Target, a TonB family protein from Sandarakinorhabdus: MKRAALLLMTPALIAANLSAAPQSAPIPPQPKKVVLDADAYPEAARDAGVEGDIAFDLDIDAQGMVTGCKVTKGADQPSGLAADACTLAKINWRFLPARDEAGKKVPGTVHYALAFRISGRCPPPDGQTVCVFL

Starting design, a 70-residue minibinder: MKVRIELPEGRAHIIDIPPDEKEGTYEHEGYRIVMRRYISKKGRPRAEFRVYDENGKQLSIEIVAIHDDQ

This is the structural model for those sequences.
């Protein structure tokens, strides 16, 4: 005979606030191998007694490799200081990659400066400067 | 040879490196300074100084020419 069971099963979507493990704060790329060839002081600048500062931003991939370099200060320096700085960082520098709030390795950016000195003073330590003093 | 190494807050430490010392660790005002000497690819004698704070954070790298009276 007639038994229509109307089963309206609408499971309420209960958004459980899952307390995942505490997420770390994001971490920018960290230096792993930041070296400067001591011959990196350009010969023309050294011979002319020219000092300078070059600032640049580095793009770091999730493997810690330098994939991009953009000069942010000192691009108009004579003797090619800015071009040499970017080339040197892309070839020789290595980083621990950035990590997001979940601790996952991700691409990131760091800011660095090179200071070239003959008679002046190196900049104060700030964690982001490499100084060559001849 | 005497080398001036910059520290935070306008401070500095002067390190006198013996001619035959290839590595050194110096402590000054809670900072650790680690020195390594080497010969560059072009044959130039250099000293690399890395400055660390009390928590082990690297604050700077200074690469200094070693002059010929070594």
């Amino acid at each position: 005979m007639k038994r229509a069971a109307l089963l309206l099963m609408t499971p309420a979507l209960i958004a459980a606030n899952l307390s995942a493990a505490p997420q770390s704060a994001p971490i920018p790329p960290q230096p792993k191998k930041v070296v400067l060839d001591a011959d990196a002081y350009p010969e023309a600048a050294r011979d002319a007694g020219v000092e300078g500062d070059i600032a640049f931003d580095l793009d770091i991939d999730a493997q810690g490799m330098v994939t991009g370099c953009k000069v942010t200060k000192g691009a108009d320096q004579p003797s090619g200081l800015a071009a040499d700085a970017c080339t040197l960082a892309k070839i020789n520098w290595r980083f621990l990659p950035a990590r997001d709030e979940a601790g996952k390795k991700v691409p990131g950016t760091v800011h660095y400066a090179l200071a070239f000195r003959i008679s002046g003073r190196c900049p104060p330590p700030d964690g982001q400067t490499v100084c060559v003093f001849l | 040879m005497k080398v001036r190494i910059e520290l935070p807050e306008g401070r500095a430490h002067i390190i006198d490196i013996p001619p035959d010392e290839k590595e050194g660790t110096y402590e000054h005002e809670g900072y650790r300074i680690v020195m390594r000497r080497y010969i560059s690819k072009k044959g130039r004698p250099r000293a690399e100084f890395r400055v660390y704070d009390e928590n082990g954070k690297q604050l700077s790298i200074e690469i200094v020419a070693i002059h010929d009276d070594q």

The target site combines an exposed strand at Gln128 to Phe133, the proline-rich loop before it, and a stretch from Val34 to Arg46 that mixes hydrophobic and charged residues. The binder's sixth strand pairs with the target strand, while binder Lys42 and Arg44 meet target Asp39 and Glu43. All structures and binding outcomes here are computed predictions rather than experimental measurements.

## Step 1: Lys41His/Leu59Asn

Predicted affinity for Lys41His/Leu59Asn: severely compromised. In the starting design, Lys41 grazes target Asp39 and Leu59 shares a backbone hydrogen bond with target Gly127. The variant cannot be placed reliably, so its contacts offer no explanation.

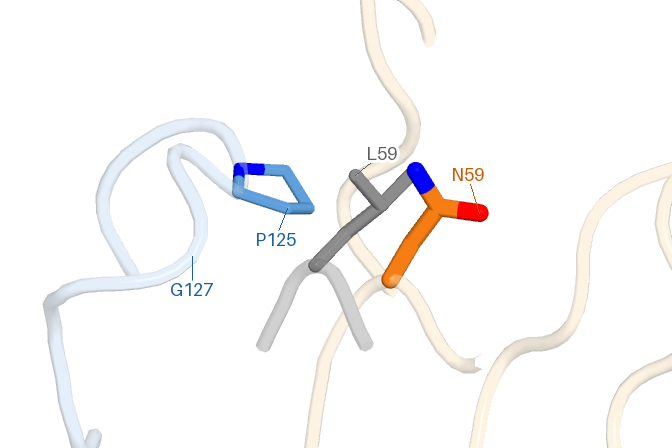
Leu59Asn near target Pro125 and Gly127, with the old side chain gray, the new one orange and target residues blue. Here and below, any dashes link polar atoms that lie close in one sampled model; the text follows the consensus of the predictions, so the two can differ.

## Step 2: Glu6Ile/Arg46Met

The Glu6Ile/Arg46Met variant is predicted to bind far less strongly, with no dependable pose. Binder Glu6 normally forms a salt bridge with target Arg121, and binder Arg46 hydrogen-bonds to the backbone of target Ala38. Neither replacement can do the same, though the effects cannot be separated.

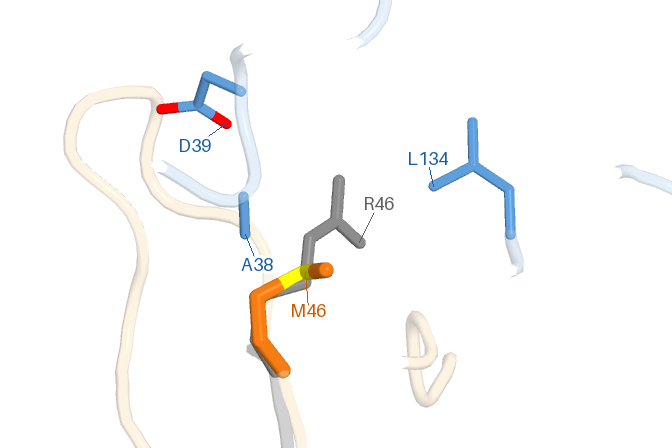
Arg46Met, overlaid on the earlier pose, near target Ala38, Asp39 and Leu134.

## Step 3: Tyr38Val/Glu62Arg

Modeling suggests that Tyr38Val/Glu62Arg loosens binding versus the running best, still the starting design. There, Tyr38 rests on target Ala38 and Glu62 on target Cys122. The variant's placement is uncertain, leaving the cause open.

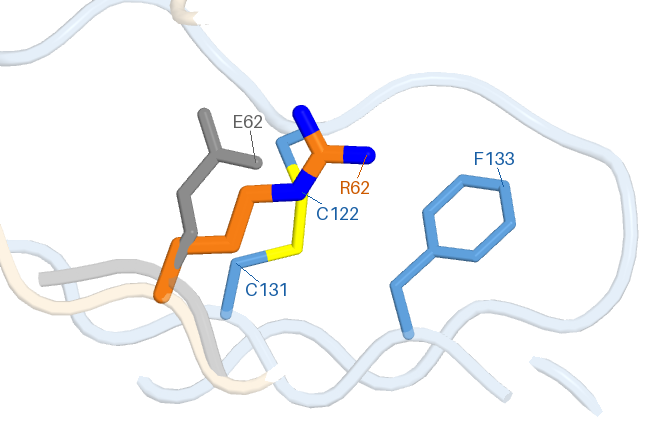
Glu62Arg near target Cys122, Cys131 and Phe133.

## Step 4: Glu62Tyr/Ile63Val

For Glu62Tyr/Ile63Val, computed binding is stronger than for the running best, and both mutations carry forward. Binder Tyr62 keeps the contact with target Cys122, where an aromatic ring plausibly fits better than a charge. Binder Val63 loses target Leu36 but retains Ala38 and the backbone bonds to Cys131 and Phe133. Either mutation could supply the gain.

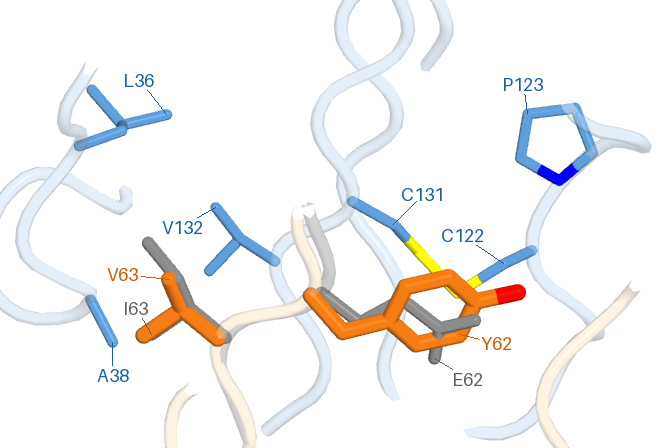
Glu62Tyr/Ile63Val among target Leu36, Ala38, Cys122 and Cys131.

## Step 5: His28Phe/Ile61Met

With His28Phe/Ile61Met, the binder is predicted to outperform the running best, and both mutations are kept. Binder position 28 has no lasting target contact before or after. Met61 preserves the strand pairing and the contact with target Val130 but leaves Val34, while binder Leu59 gains target Pro125. A flexible methionine may help the strand settle, but its effect is not isolated.

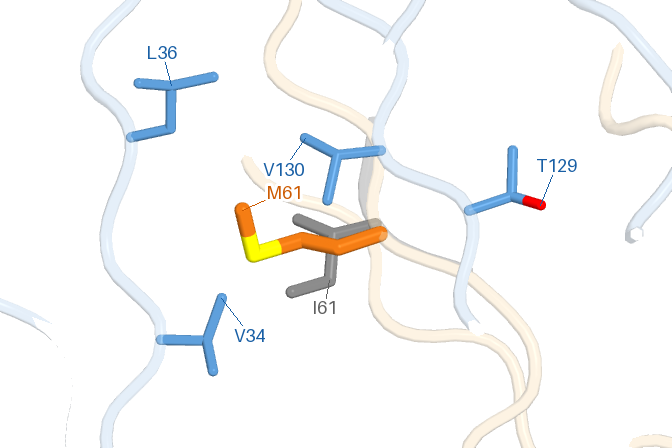
Ile61Met beside target Val34, Leu36, Thr129 and Val130.

## Step 6: Ala65Val

Ala65Val reads as a large loss for predicted binding. Valine still touches target Leu134 but lacks alanine's backbone bond to target Phe133, and binder Val63 comes off target Ala38. A branch so close to the backbone may disturb this end of the strand pairing.

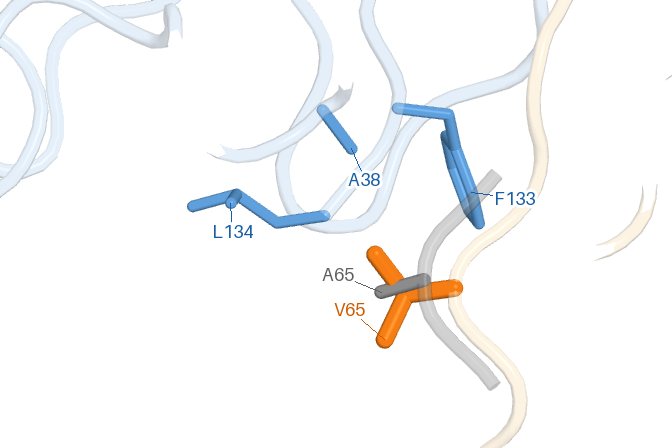
Ala65Val beside target Ala38, Phe133 and Leu134.

## Step 7: Arg4Trp

Predicted affinity for Arg4Trp: severely compromised. Binder Arg4 lies against target Arg121 despite their shared charge. Tryptophan removes that apparent repulsion, yet no reliable complex emerges. Perhaps this position needs a flexible, polar side chain.

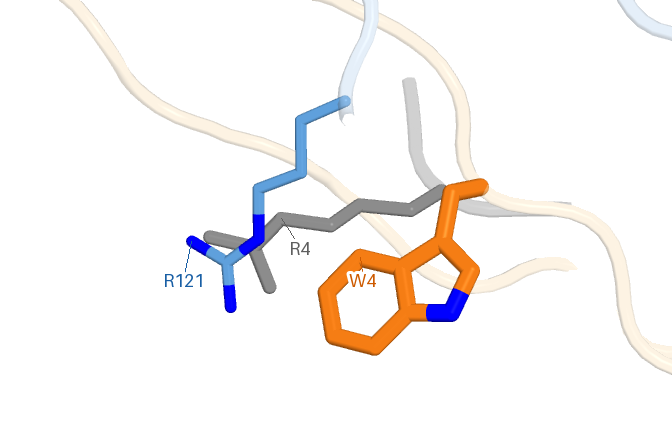
Arg4Trp, overlaid on the earlier pose, next to target Arg121.

## Step 8: Pro8Ala/Val64Thr

The Pro8Ala/Val64Thr variant is expected to bind much less strongly. Binder Pro8 sits against target Pro125, whereas alanine only brushes Pro124. Binder Thr64 adds packing and a hydrogen bond at target Phe133, which valine scarcely reaches. Meanwhile, binder Leu59 shifts its backbone bonding from target Thr129 to Asp126 and Gly127. Disruption around the loop may outweigh the new bond.

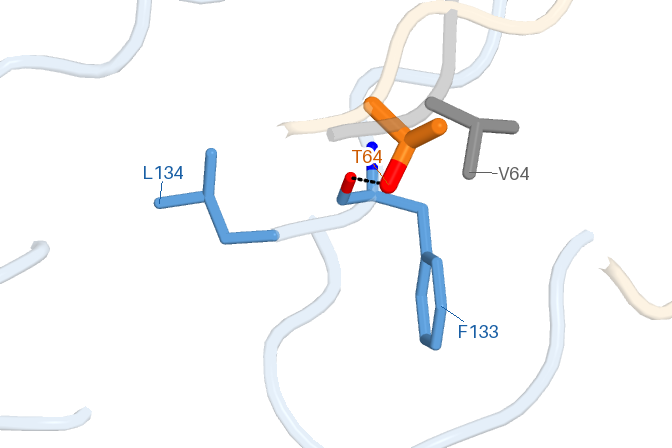
Val64Thr beside target Phe133 and Leu134.

## Step 9: Arg46Tyr

The modeled complex suggests that Arg46Tyr tightens binding, and this variant becomes the running best. The binder gives up a salt bridge to target Asp39 for a ring that covers Asp37 as well as Ala38. Nearby, binder Ser40 gains packing on target Asp37, Lys41 a backbone bond to target Asp39, and Arg44 a salt bridge to target Glu43. The ring seems to seat this whole region better.

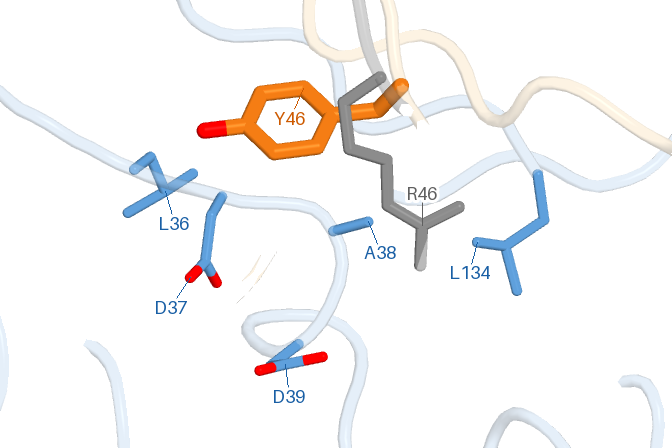
Arg46Tyr against target Asp37, Ala38 and Asp39.

## Step 10: Tyr46Gln/Met61Ile

For Tyr46Gln/Met61Ile, computed binding is weaker than for the running best. Binder Gln46 keeps target Asp37 but trades packing on Ala38 for a hydrogen bond. Binder Met61 now lies on target Val35 and Leu36, whereas isoleucine meets Val34 and Val130 and drops the backbone bond to Thr129. Salt bridges to target Glu43 also vanish. Either mutation may be responsible.

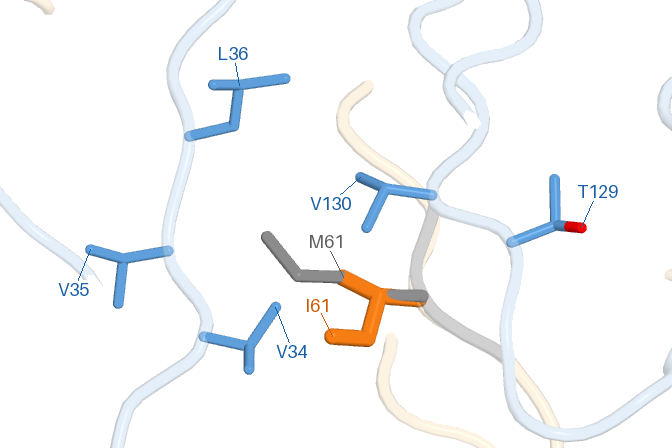
Met61Ile among target Val34, Val35, Leu36 and Val130.

## Step 11: Tyr46Lys/Met61Leu

With Tyr46Lys/Met61Leu, the binder is predicted to underperform the running best. Lys46 restores a salt bridge to target Asp39 but leaves Asp37, and binder Ser40 and Lys41 lose the contacts they gained with tyrosine. Leu61 keeps the strand pairing but exchanges target Val35 and Leu36 for Val130. The charge pair apparently cannot offset these changes.

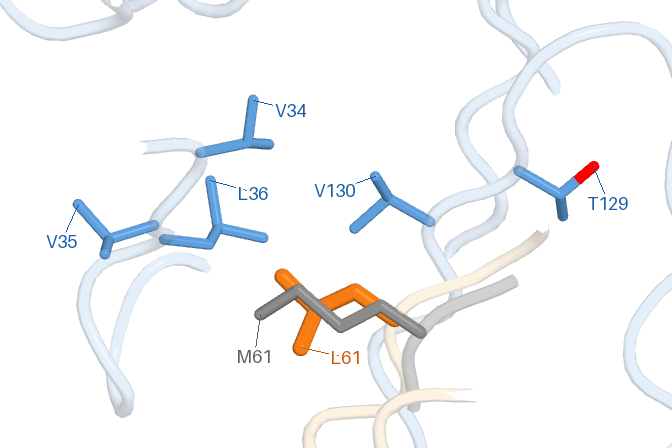
Met61Leu among target Val35, Leu36, Thr129 and Val130.

## Step 12: Leu7Val/Lys42Arg

Leu7Val/Lys42Arg comes across as a loss for predicted binding. Binder Arg42 reproduces lysine's contacts with target Asp39 and Glu43, and position 7 only skims the target loop either way, so direct contacts explain little. The cost may be indirect, since binder Glu6 loses target Pro123 and binder Leu59 loses target Pro125 and Thr129.

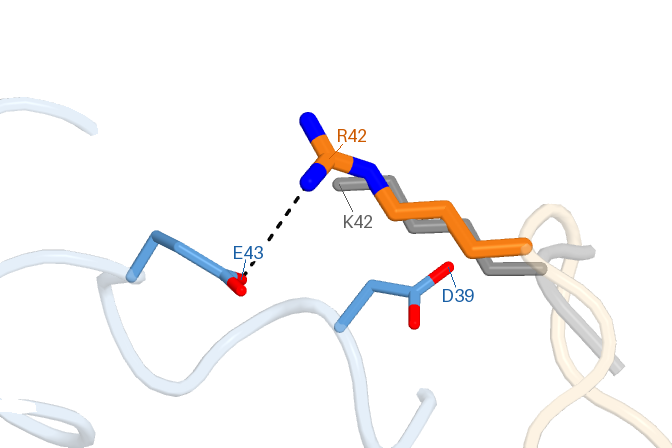
Lys42Arg facing target Asp39 and Glu43.

## Step 13: Val63Trp

Predicted affinity for Val63Trp: severely compromised. Binder Val63 nestles among target Leu36, Asp37, Ala38 and Val132 while its backbone pairs with Cys131 and Phe133. Tryptophan keeps none of this and rests on target Val35 instead. Its ring is probably too large for a space that accepts valine or isoleucine.

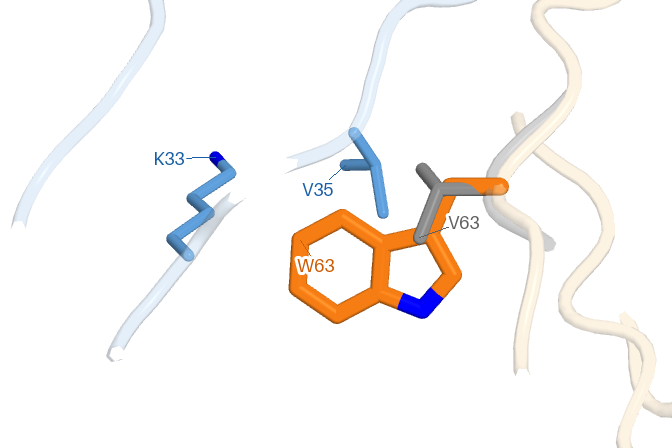
Val63Trp near target Lys33 and Val35, with the old binder overlaid on the new pose.

## Step 14: Val64Lys/Ala65Tyr

The Val64Lys/Ala65Tyr variant is predicted to bind about as strongly as the running best and is not kept. Binder Lys64 reaches target Phe133 and Leu134. Binder Tyr65 retains the backbone bond to target Phe133 and adds contacts with target Ala38 and Arg46. These gains may be cancelled as binder Met61 and Val63 lose target Val35 and Leu36, respectively.

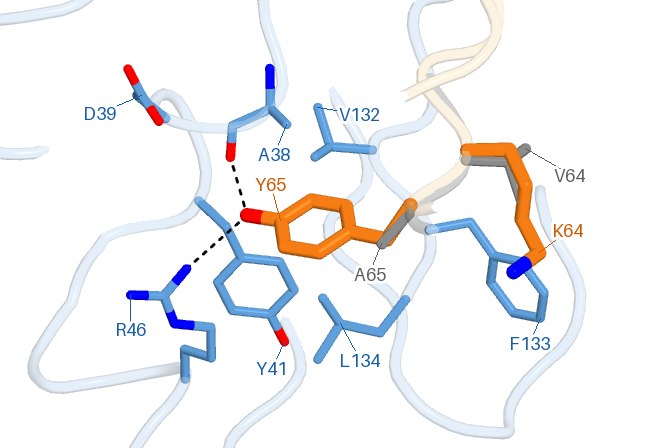
Val64Lys/Ala65Tyr near target Ala38, Arg46, Phe133 and Leu134.

## Step 15: Leu7Arg/Arg50Ile

The modeled complex suggests that Leu7Arg/Arg50Ile loosens binding versus the running best. Isoleucine cannot replace binder Arg50's hydrogen bond to the backbone of target Val34. Binder position 7 stays peripheral, but its neighbor Pro8 slides from target Pro125 to Pro124. Both changes could contribute.

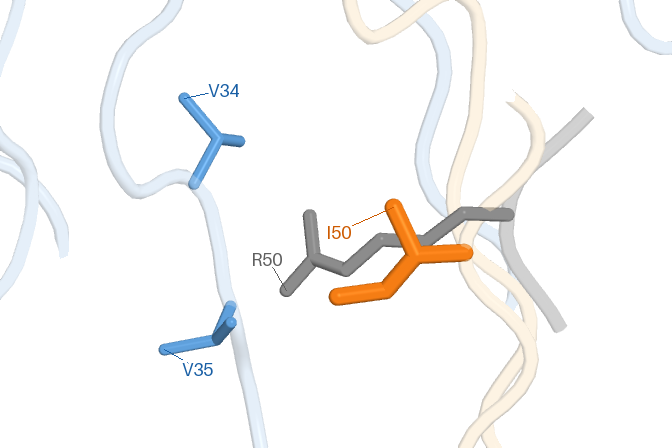
Arg50Ile beside target Val34 and Val35.

## Step 16: Tyr46Arg/Arg50Ile

For Tyr46Arg/Arg50Ile, computed binding is far weaker than for the running best. Binder Arg46 regains its salt bridge to target Asp39, but binder positions 40, 46 and 63 all lose target Asp37. Ile50 makes no persistent target contact. Undoing step 9 likely compounds the loss of the bond to target Val34.

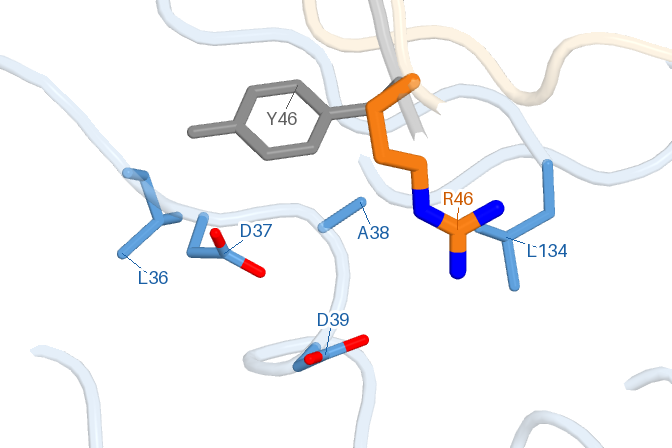
Tyr46Arg against target Asp37, Ala38 and Asp39.

## The resulting design

The overall best comes from step 9: MKVRIELPEGRAHIIDIPPDEKEGTYEFEGYRIVMRRYISKKGRPYAEFRVYDENGKQLSMYVVAIHDDQ

It carries His28Phe/Arg46Tyr/Ile61Met/Glu62Tyr/Ile63Val and is predicted to bind far better than the start, with a confidently modeled interface.

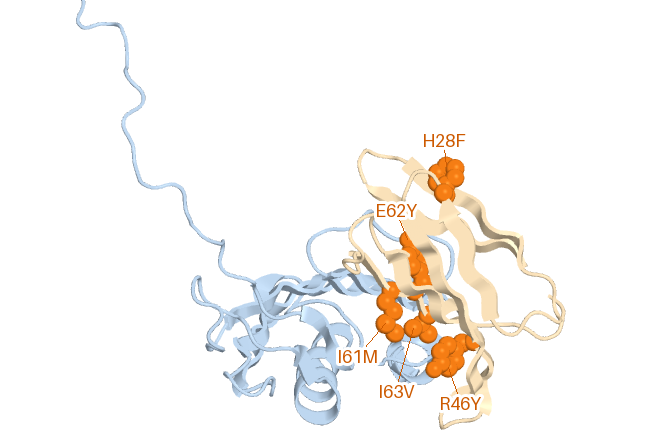
The final complex, with the target pale blue, the binder pale orange and the mutated side chains as orange spheres.

## What this target wants

The predictions favor a binder strand whose backbone, at positions 59, 61, 63 and 65, pairs with target Thr129, Cys131 and Phe133. Along it they prefer flexible methionine at 61, an aromatic ring at 62 and a compact hydrophobic residue at 63, although each arrives alongside another mutation. Alanine suits position 65, and tyrosine is tolerated there together with Lys64.

The clearest single gain is tyrosine at binder position 46, lying over target Asp37 and Ala38. The favored design also keeps basic Lys42 and Arg44 facing target Asp39 and Glu43, Arg50 donating a hydrogen bond to target Val34, and Arg4, Glu6 and Pro8 along the target's proline-rich loop.

The predictions disfavor tryptophan at binder positions 4 and 63 and valine at 65. Extra hydrogen bonds or salt bridges bring no predicted benefit in variants that also give up packing against target Val35 to Ala38.